The target is a PIN domain-containing protein.

Target sequence: MATLVDTNVLVDVAVRDPVWLGWSRAALTRAAAEQPLLINPVIYAEFSVRYDDIETVDQLLPQSDFHREGLPWAAAFAAGVAFGRYRRTGGARERVLPDFMIGAHAAIRGYSILTRDPKGYRTYFPMVPLITPETHP

Starting minibinder sequence: MTTKERHKAKAKFYKEEIKFIENPAVKEMLQFLVNIIQRGLENGGDLQSIGEVLDFIRAYLKYFGLL

Co-folded model of the target and the binder:
């Protein structure tokens, strides 16, 4: 069991977001006390957009705090199918493929997701427990 | 029973159970996935990858009380 940490929570802490730092840091602390914190290559890539070198990213996301797990191929495939069906059924563009990859990873492994933005996960991944400001103020 | 034969049996069973899911978005996704898996089994697809997608579908069936 583990908790996948969505990119928005990691960014909140890294940039010391004036609105969300308090919640995101407390949520990370509480989640770490219960289960290992996990990131995957999709989360790592989204976080890395903000930085010029791998060493900076690795210092901000140290493996002592955030375990790394590869994206299962089955999760990648299921995410692609879900995203394709979402787009073909007229889904708005507010949901993007990374959300589907993170959701599918959690679904196939039985993980929770810590996120500020649960909307991307609720429709297609209802079995995934979500840790959000609404559910864990 | 071989791994391929087990996967075929699971896909057949899951395909029928998916019909009882009341969430339309999830049902449609799973129907599409199970059909793709059945084609993969016919066309020599990677059995480990297919098994993992079947486990993904199984998680939904358990969530909806169909397993």
């Amino acid at each position: 069991m583990a908790t996948l940490v969505d990119t928005n929570v990691l960014v909140d802490v890294a940039v010391r977001d004036p609105v969300w730092l308090g919640w995101s840091r407390a949520a990370l602390t509480r989640a770490a006390a219960e289960q290992p914190l996990l990131i995957n290559p999709v989360i790592y890539a989204e976080f890395s957009v903000r930085y010029d070198d791998i060493e900076t990213v690795d210092q901000l996301l140290p493996q002592s705090d955030f375990h790394r797990e590869g994206l299962p191929w089955a999760a990648a495939f299921a995410a692609g199918v879900a995203f394709g069906r979402y787009r073909r059924t007229g889904g708005a563009r507010e949901r993007v493929l990374p959300d589907f990859m993170i959701g599918a990873h959690a679904a196939i492994r039985g993980y929770s997701i810590l996120t500020r933005d649960p909307k991307g996960y609720r429709t297609y991944f209802p079995m995934v427990p979500l840790i959000t400001p609404e559910t864990h103020p | 029973m071989t791994t391929k034969e087990r996967h075929k049996a699971k896909a057949k069973f899951y395909k029928e159970e998916i019909k009882f899911i009341e969430n339309p978005a999830v049902k449609e996704m799973l129907q599409f996935l199970v059909n793709i898996i059945q084609r993969g089994l016919e066309n020599g697809g990677d059995l480990q990858s297919i098994g993992e997608v079947l486990d993904f579908i199984r998680a939904y069936l358990k969530y909806f009380g169909l397993l």

Every structure and every statement about binding here comes from a computed prediction, and none from a measurement.

## Step 1: Met29Arg and Tyr60Gln

Met29Arg puts a positive charge in the binder's second helix, and Tyr60Gln removes an aromatic ring from its third. The starting design cannot be placed reliably on the target, so neither old residue has known contacts.

The pair is predicted to bind worse and is dropped. Its placement is also uncertain, leaving no contacts to explain the result.

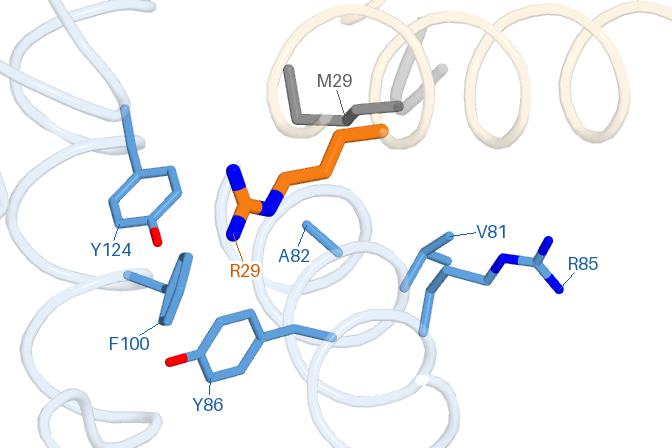
Met29Arg near target Val81, Ala82, Arg85 and Tyr124, with the old side chain in gray, the new one in orange and target residues in blue. In every panel, a dashed line is a polar contact in that particular model; some don't hold up in repeat predictions, and the text doesn't count them.

## Step 2: Phe32Trp

Phe32Trp enlarges an aromatic side chain in the binder's second helix, again with no dependable view of what it touches.

Predicted affinity is about the same, and the starting design stays. The larger ring brings no well-defined binding mode.

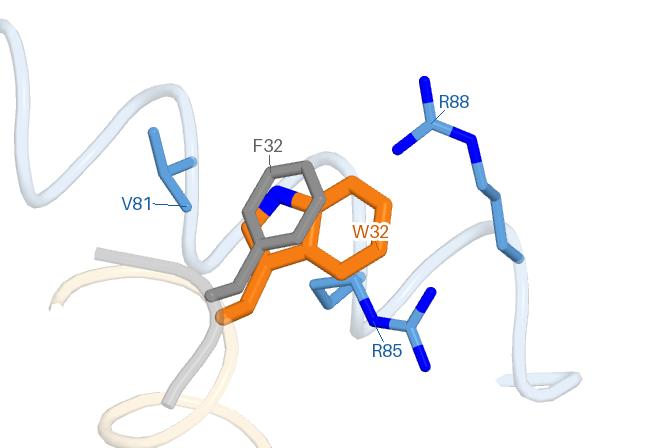
Phe32Trp with target Val81, Arg85 and Arg88.

## Step 3: Phe32Glu

Phe32Glu replaces the same phenylalanine with a negatively charged side chain.

This mutation is predicted to boost binding greatly, making it the best design so far. The binder now takes a definite position, with Glu32 resting against target Val81 and forming salt bridges to target Arg85 and Arg88. The likely reason is charge pairing: a carboxylate complements these arginines in a way that neither aromatic ring can.

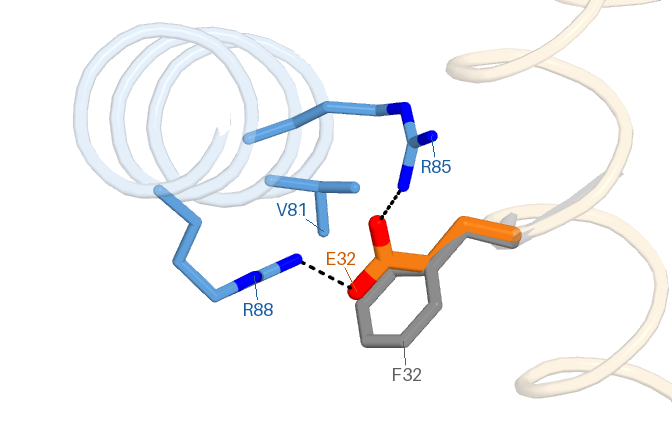
Phe32Glu with target Val81, Arg85 and Arg88.

## Step 4: Glu28Arg and Glu32Leu

Glu28Arg reverses the charge of a second-helix residue that forms a salt bridge with target Arg85. Glu32Leu puts a hydrophobic side chain in place of the acid bridging target Arg85 and Arg88.

Predicted affinity is far lower, so both glutamates stay. The binder no longer has a reliable placement. Losing the salt bridges and adding a positive charge beside arginines could each contribute, but this step cannot separate them.

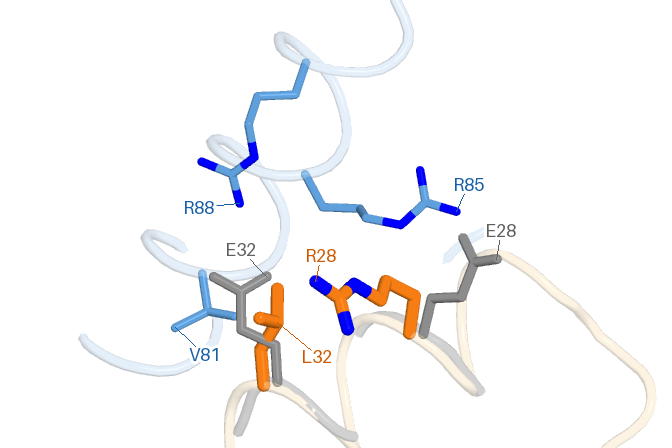
Glu32Leu and Glu28Arg with target Val81, Arg85 and Arg88.

## Step 5: Leu33Phe and Phe56Arg

Leu33Phe enlarges a second-helix residue lying against target Phe77, Ala78 and Val81. Phe56Arg replaces a third-helix ring that sits on target Ala78, Ala104 and Ile108.

The combination is computed to be strongly unfavorable and is set aside. No trustworthy complex emerges. Burying arginine on a nonpolar patch is probably costly, though crowding at binder position 33 may matter too.

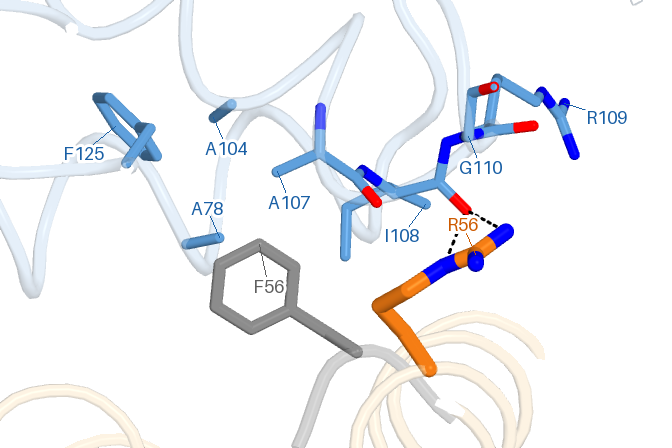
Phe56Arg with target residues including Ala78, Ala104, Ile108 and Arg109.

## Step 6: Glu52Arg and Tyr63Ser

Both mutations are in the binder's third helix. Glu52 only grazes target Trp73, Ala74 and Ile108, while Tyr63 lies against target Pro126 and Met127.

The variant is predicted to bind far worse, and neither change is kept. Its position on the target becomes uncertain. Serine is presumably too small to cover the target loop as tyrosine does, and the charge reversal may carry its own cost.

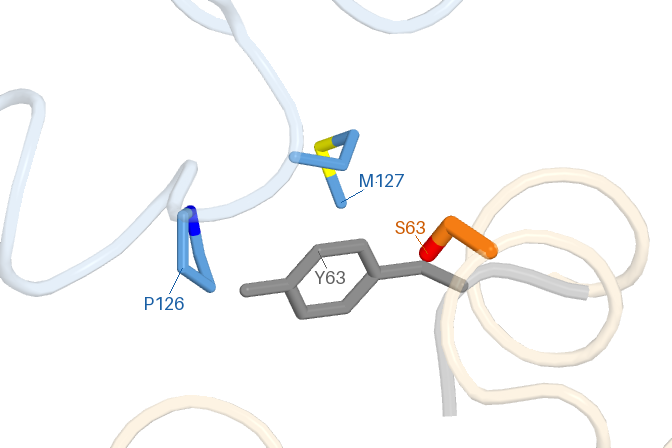
Tyr63Ser with target Pro126 and Met127.

## Step 7: Glu32Val and Tyr60Trp

Glu32Val removes the acid paired with target Arg85 and Arg88. Tyr60Trp replaces a residue that hydrogen bonds to the backbone of target Tyr124 and touches target Met127.

Together they are expected to reduce affinity sharply, and they are discarded. As in step 4, a variant lacking Glu32 has no clear binding mode. That fits a need for its salt bridges, although the bulky tryptophan could share the blame.

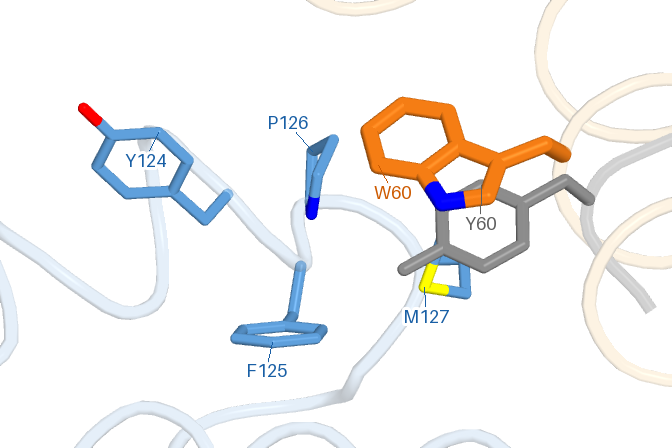
Tyr60Trp with target Tyr124, Phe125, Pro126 and Met127.

## Step 8: Tyr60Gln

Tyr60Gln is now made alone, putting a flexible amide where the tyrosine meets the target's Tyr124 backbone and Met127.

It is predicted to diminish binding, so Tyr60 stays. Gln60 keeps both the hydrogen bond and the Met127 contact, while binder Phe56 trades target Ala104 for Ala107 and Phe125. The ring may fill the space better in this design, but the contacts offer no clear explanation.

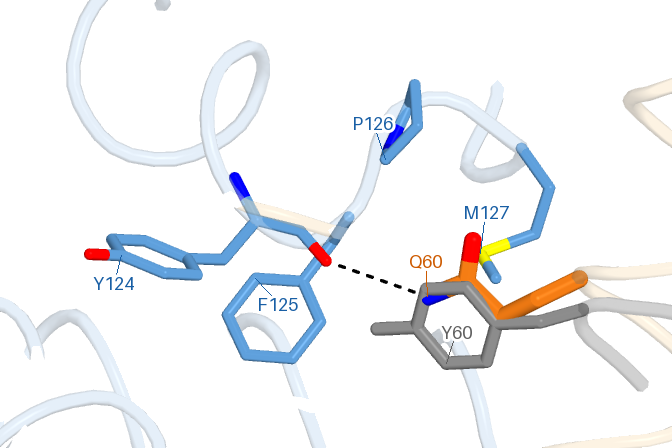
Tyr60Gln beside the target loop from Tyr124 to Met127.

## Step 9: Ala25Pro and Ile36Lys

These mutations lie about three turns apart on the binder's second helix. Ala25 touches target Tyr124, and Ile36 touches target Phe77.

Predicted affinity is far higher, and both join Glu32 in the best design so far. Pro25 reaches target Thr123 as well as Tyr124, and Lys36 lies along target Phe77 and Val81. Proline may steady the start of the helix, while lysine can pack with its carbon chain and leave its charge in water. Either or both could supply the gain.

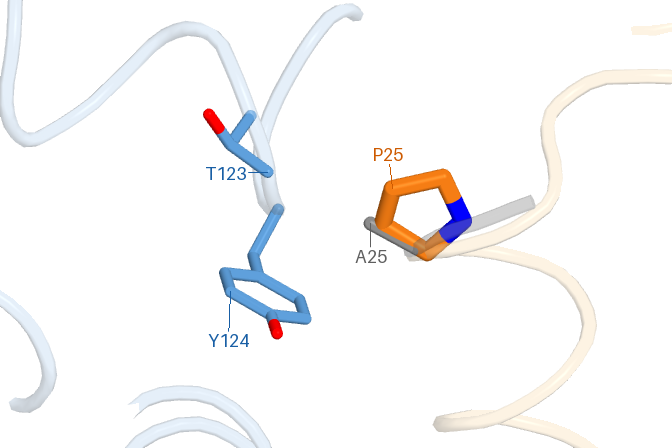
Ala25Pro with target Thr123 and Tyr124.

## Step 10: Ser49Ile

Ser49Ile places a branched hydrophobic side chain early in the binder's third helix, where serine makes no consistent contact with the target.

The mutation is expected to enhance affinity and is carried forward. Ile49 packs against target Trp73, and binder Phe56 picks up target Ala107. Covering part of the tryptophan ring probably extends the nonpolar interface.

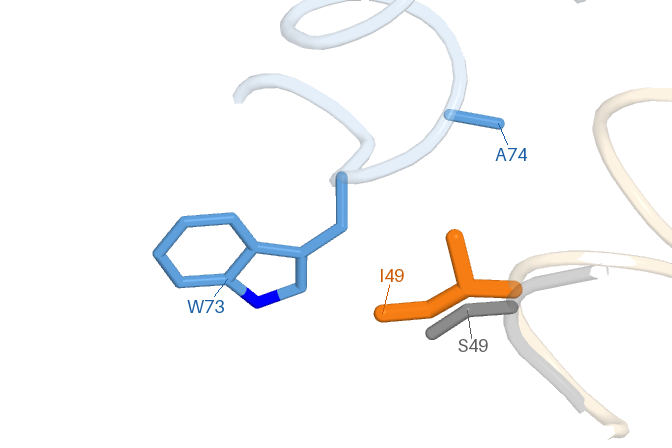
Ser49Ile with target Trp73 and Ala74.

## Step 11: Glu52Ser

Glu52Ser shortens and neutralizes a binder residue that only brushes target Ala74 and Ile108.

The change is computed to be strongly unfavorable, so Glu52 remains. The variant cannot be positioned with confidence, and such light contacts do not explain so large an effect. A longer-range attraction to positive charge on the target is one possibility, which would also fit step 6.

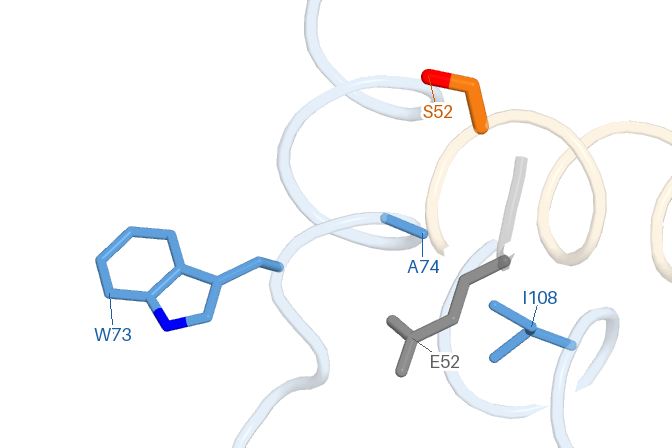
Glu52Ser, laid onto the earlier design's pose, with target Trp73, Ala74 and Ile108.

## Step 12: Glu28Leu and Phe56Trp

Glu28Leu removes an acid paired with target Arg85. Phe56Trp enlarges the ring seated on target Ala78, Ala104, Ala107 and Ile108.

This pair is predicted to bind worse and is left behind. Leu28 still touches Arg85 but cannot form a salt bridge, while Trp56 keeps the old contacts and adds target Phe125. The lost charge pair may outweigh the added packing, or tryptophan may itself fit less well.

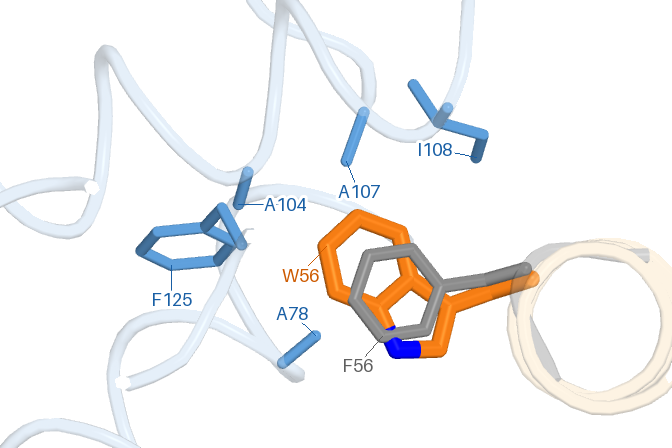
Phe56Trp with target Ala78, Ala104, Ala107, Ile108 and Phe125.

## Step 13: Glu28Trp

Glu28Trp changes only the glutamate that leans on target Arg85 and pairs with its charge.

Predicted affinity is lower, and Glu28 is retained. Trp28 lies against the arginine without a salt bridge, just as leucine does. This suggests that contact alone is a poor substitute for negative charge here.

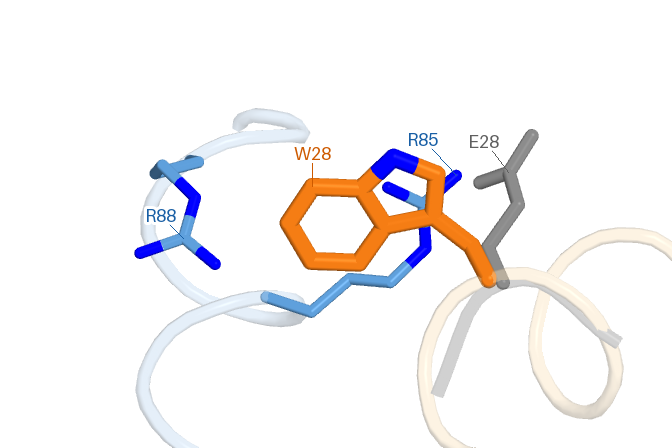
Glu28Trp with target Arg85 and Arg88.

## Step 14: Met29Phe and Gly45Asp

Met29Phe puts a ring where methionine touches target Ala82 and Tyr124. Gly45Asp adds an acid to a binder loop that has no lasting contact with the target.

Predicted binding is essentially unchanged, and neither mutation is adopted. Phe29 adds target Ala78, Val81 and Arg85 to its neighbors, while Asp45 finds no steady partner. Meanwhile, binder Pro25 and Val26 lose contact with target Tyr124, and binder Glu28 stops packing against Arg85. The gains and losses may cancel.

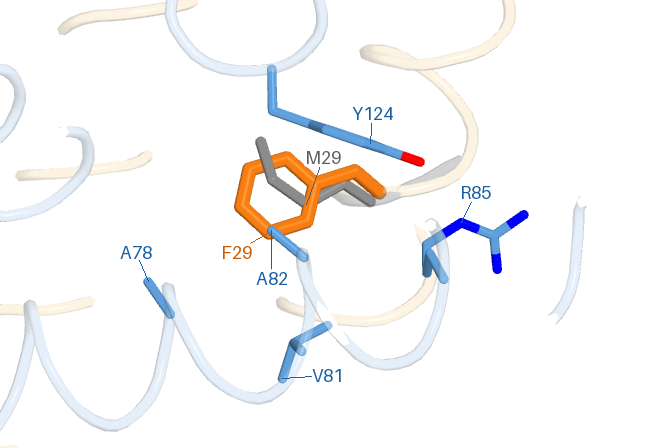
Met29Phe with target Ala78, Val81, Ala82, Arg85 and Tyr124.

## Step 15: Asn23Tyr and Tyr63Asn

Asn23Tyr enlarges a binder loop residue that just reaches target Thr123. Tyr63Asn removes the ring covering target Pro126 and Met127.

The two are predicted to diminish binding and are not kept. Tyr23 packs against Thr123 and hydrogen bonds to its backbone, but Asn63 holds only Met127, and binder Glu28 loses its packing against target Arg85. Uncovering Pro126 is a plausible cost, consistent with step 6, though neither step changes Tyr63 alone.

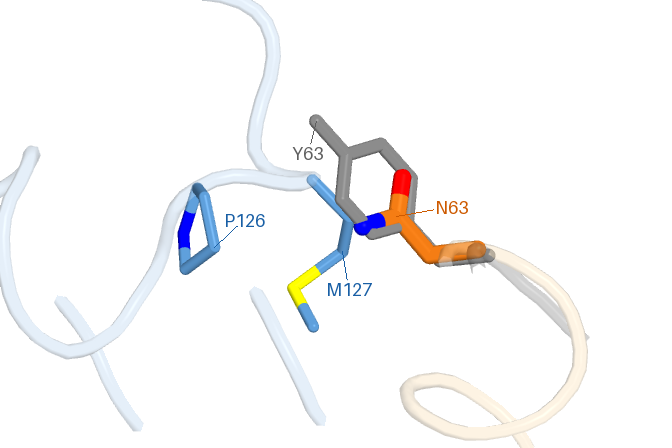
Tyr63Asn with target Pro126 and Met127.

## Step 16: Val53Leu and Tyr60Gln

Val53Leu lengthens a third-helix residue touching target Ala74. Tyr60Gln again replaces the tyrosine that meets the target's Tyr124 backbone and Met127.

The combination is predicted to bind better, and both mutations are kept. Leu53 reaches target Phe77 as well as Ala74, and Gln60 preserves the tyrosine's contacts. Binder Ile49 and Glu52 now pack against Ala74, and Glu52 gains a salt bridge to target Arg109. In exchange, binder Leu33 loses target Ala78 and Val81, and binder Phe56 loses Ala78.

Since Tyr60Gln alone is computed to be unfavorable in step 8, the gain may come from leucine or from the pair settling together. The surrounding design has also changed since then, so the credit remains uncertain.

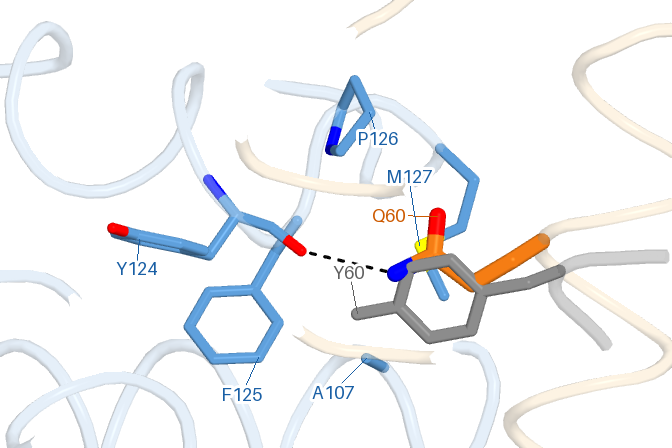
Tyr60Gln with target Ala107 and the loop from Tyr124 to Met127.

## What the target wants

The step 16 design ranks highest in the series and is predicted to bind far better than the start, with a confidently modelled interface. It carries Ala25Pro, Phe32Glu, Ile36Lys, Ser49Ile, Val53Leu and Tyr60Gln.

Final sequence: MTTKERHKAKAKFYKEEIKFIENPPVKEMLQELVNKIQRGLENGGDLQIIGELLDFIRAQLKYFGLL

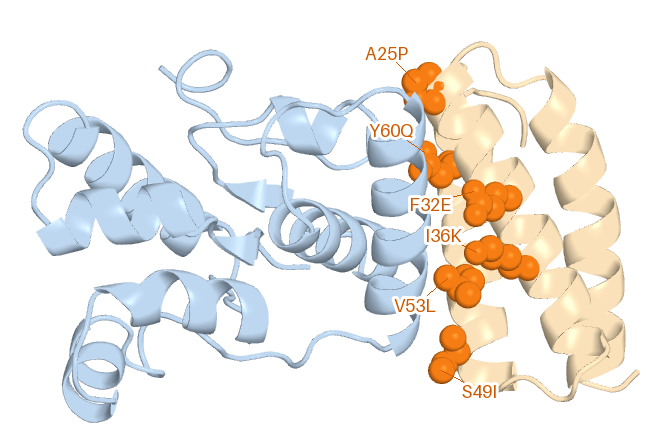
The final complex, with the target in pale blue, the binder in pale orange and the side chains that differ from the start as orange spheres.

The predictions favor acids facing the target's arginines. Binder Glu32 pairs with Arg85 and Arg88, Glu28 with Arg85, and Glu52 with Arg109. Single mutations support glutamate at each position, with the largest effects at 32 and 52.

They also favor nonpolar packing across the target's helices. Binder Ile49 covers Trp73 and Ala74, while Leu33, Leu53 and the carbon chain of Lys36 gather around target Phe77. Binder Met29 spans Ala82 and Tyr124, and Phe56 sits against target Ala107, Ile108, Phe125 and Met127.

Along the target loop from Thr123 to Met127, the favored design packs with compact Pro25 and Val26 and aromatic Tyr63 and Phe64. Binder position 60 supplies a hydrogen bond to the loop's backbone, which either tyrosine or glutamine can make.

The predictions argue against neutralizing or reversing the interface acids. Less directly, since the evidence comes from paired mutations, they discourage a positive charge at binder position 56 and a small polar residue at 63. Extra bulk is no shortcut either: none of the variants with a larger aromatic side chain at 28, 29, 32, 33, 56 or 60 has higher predicted affinity.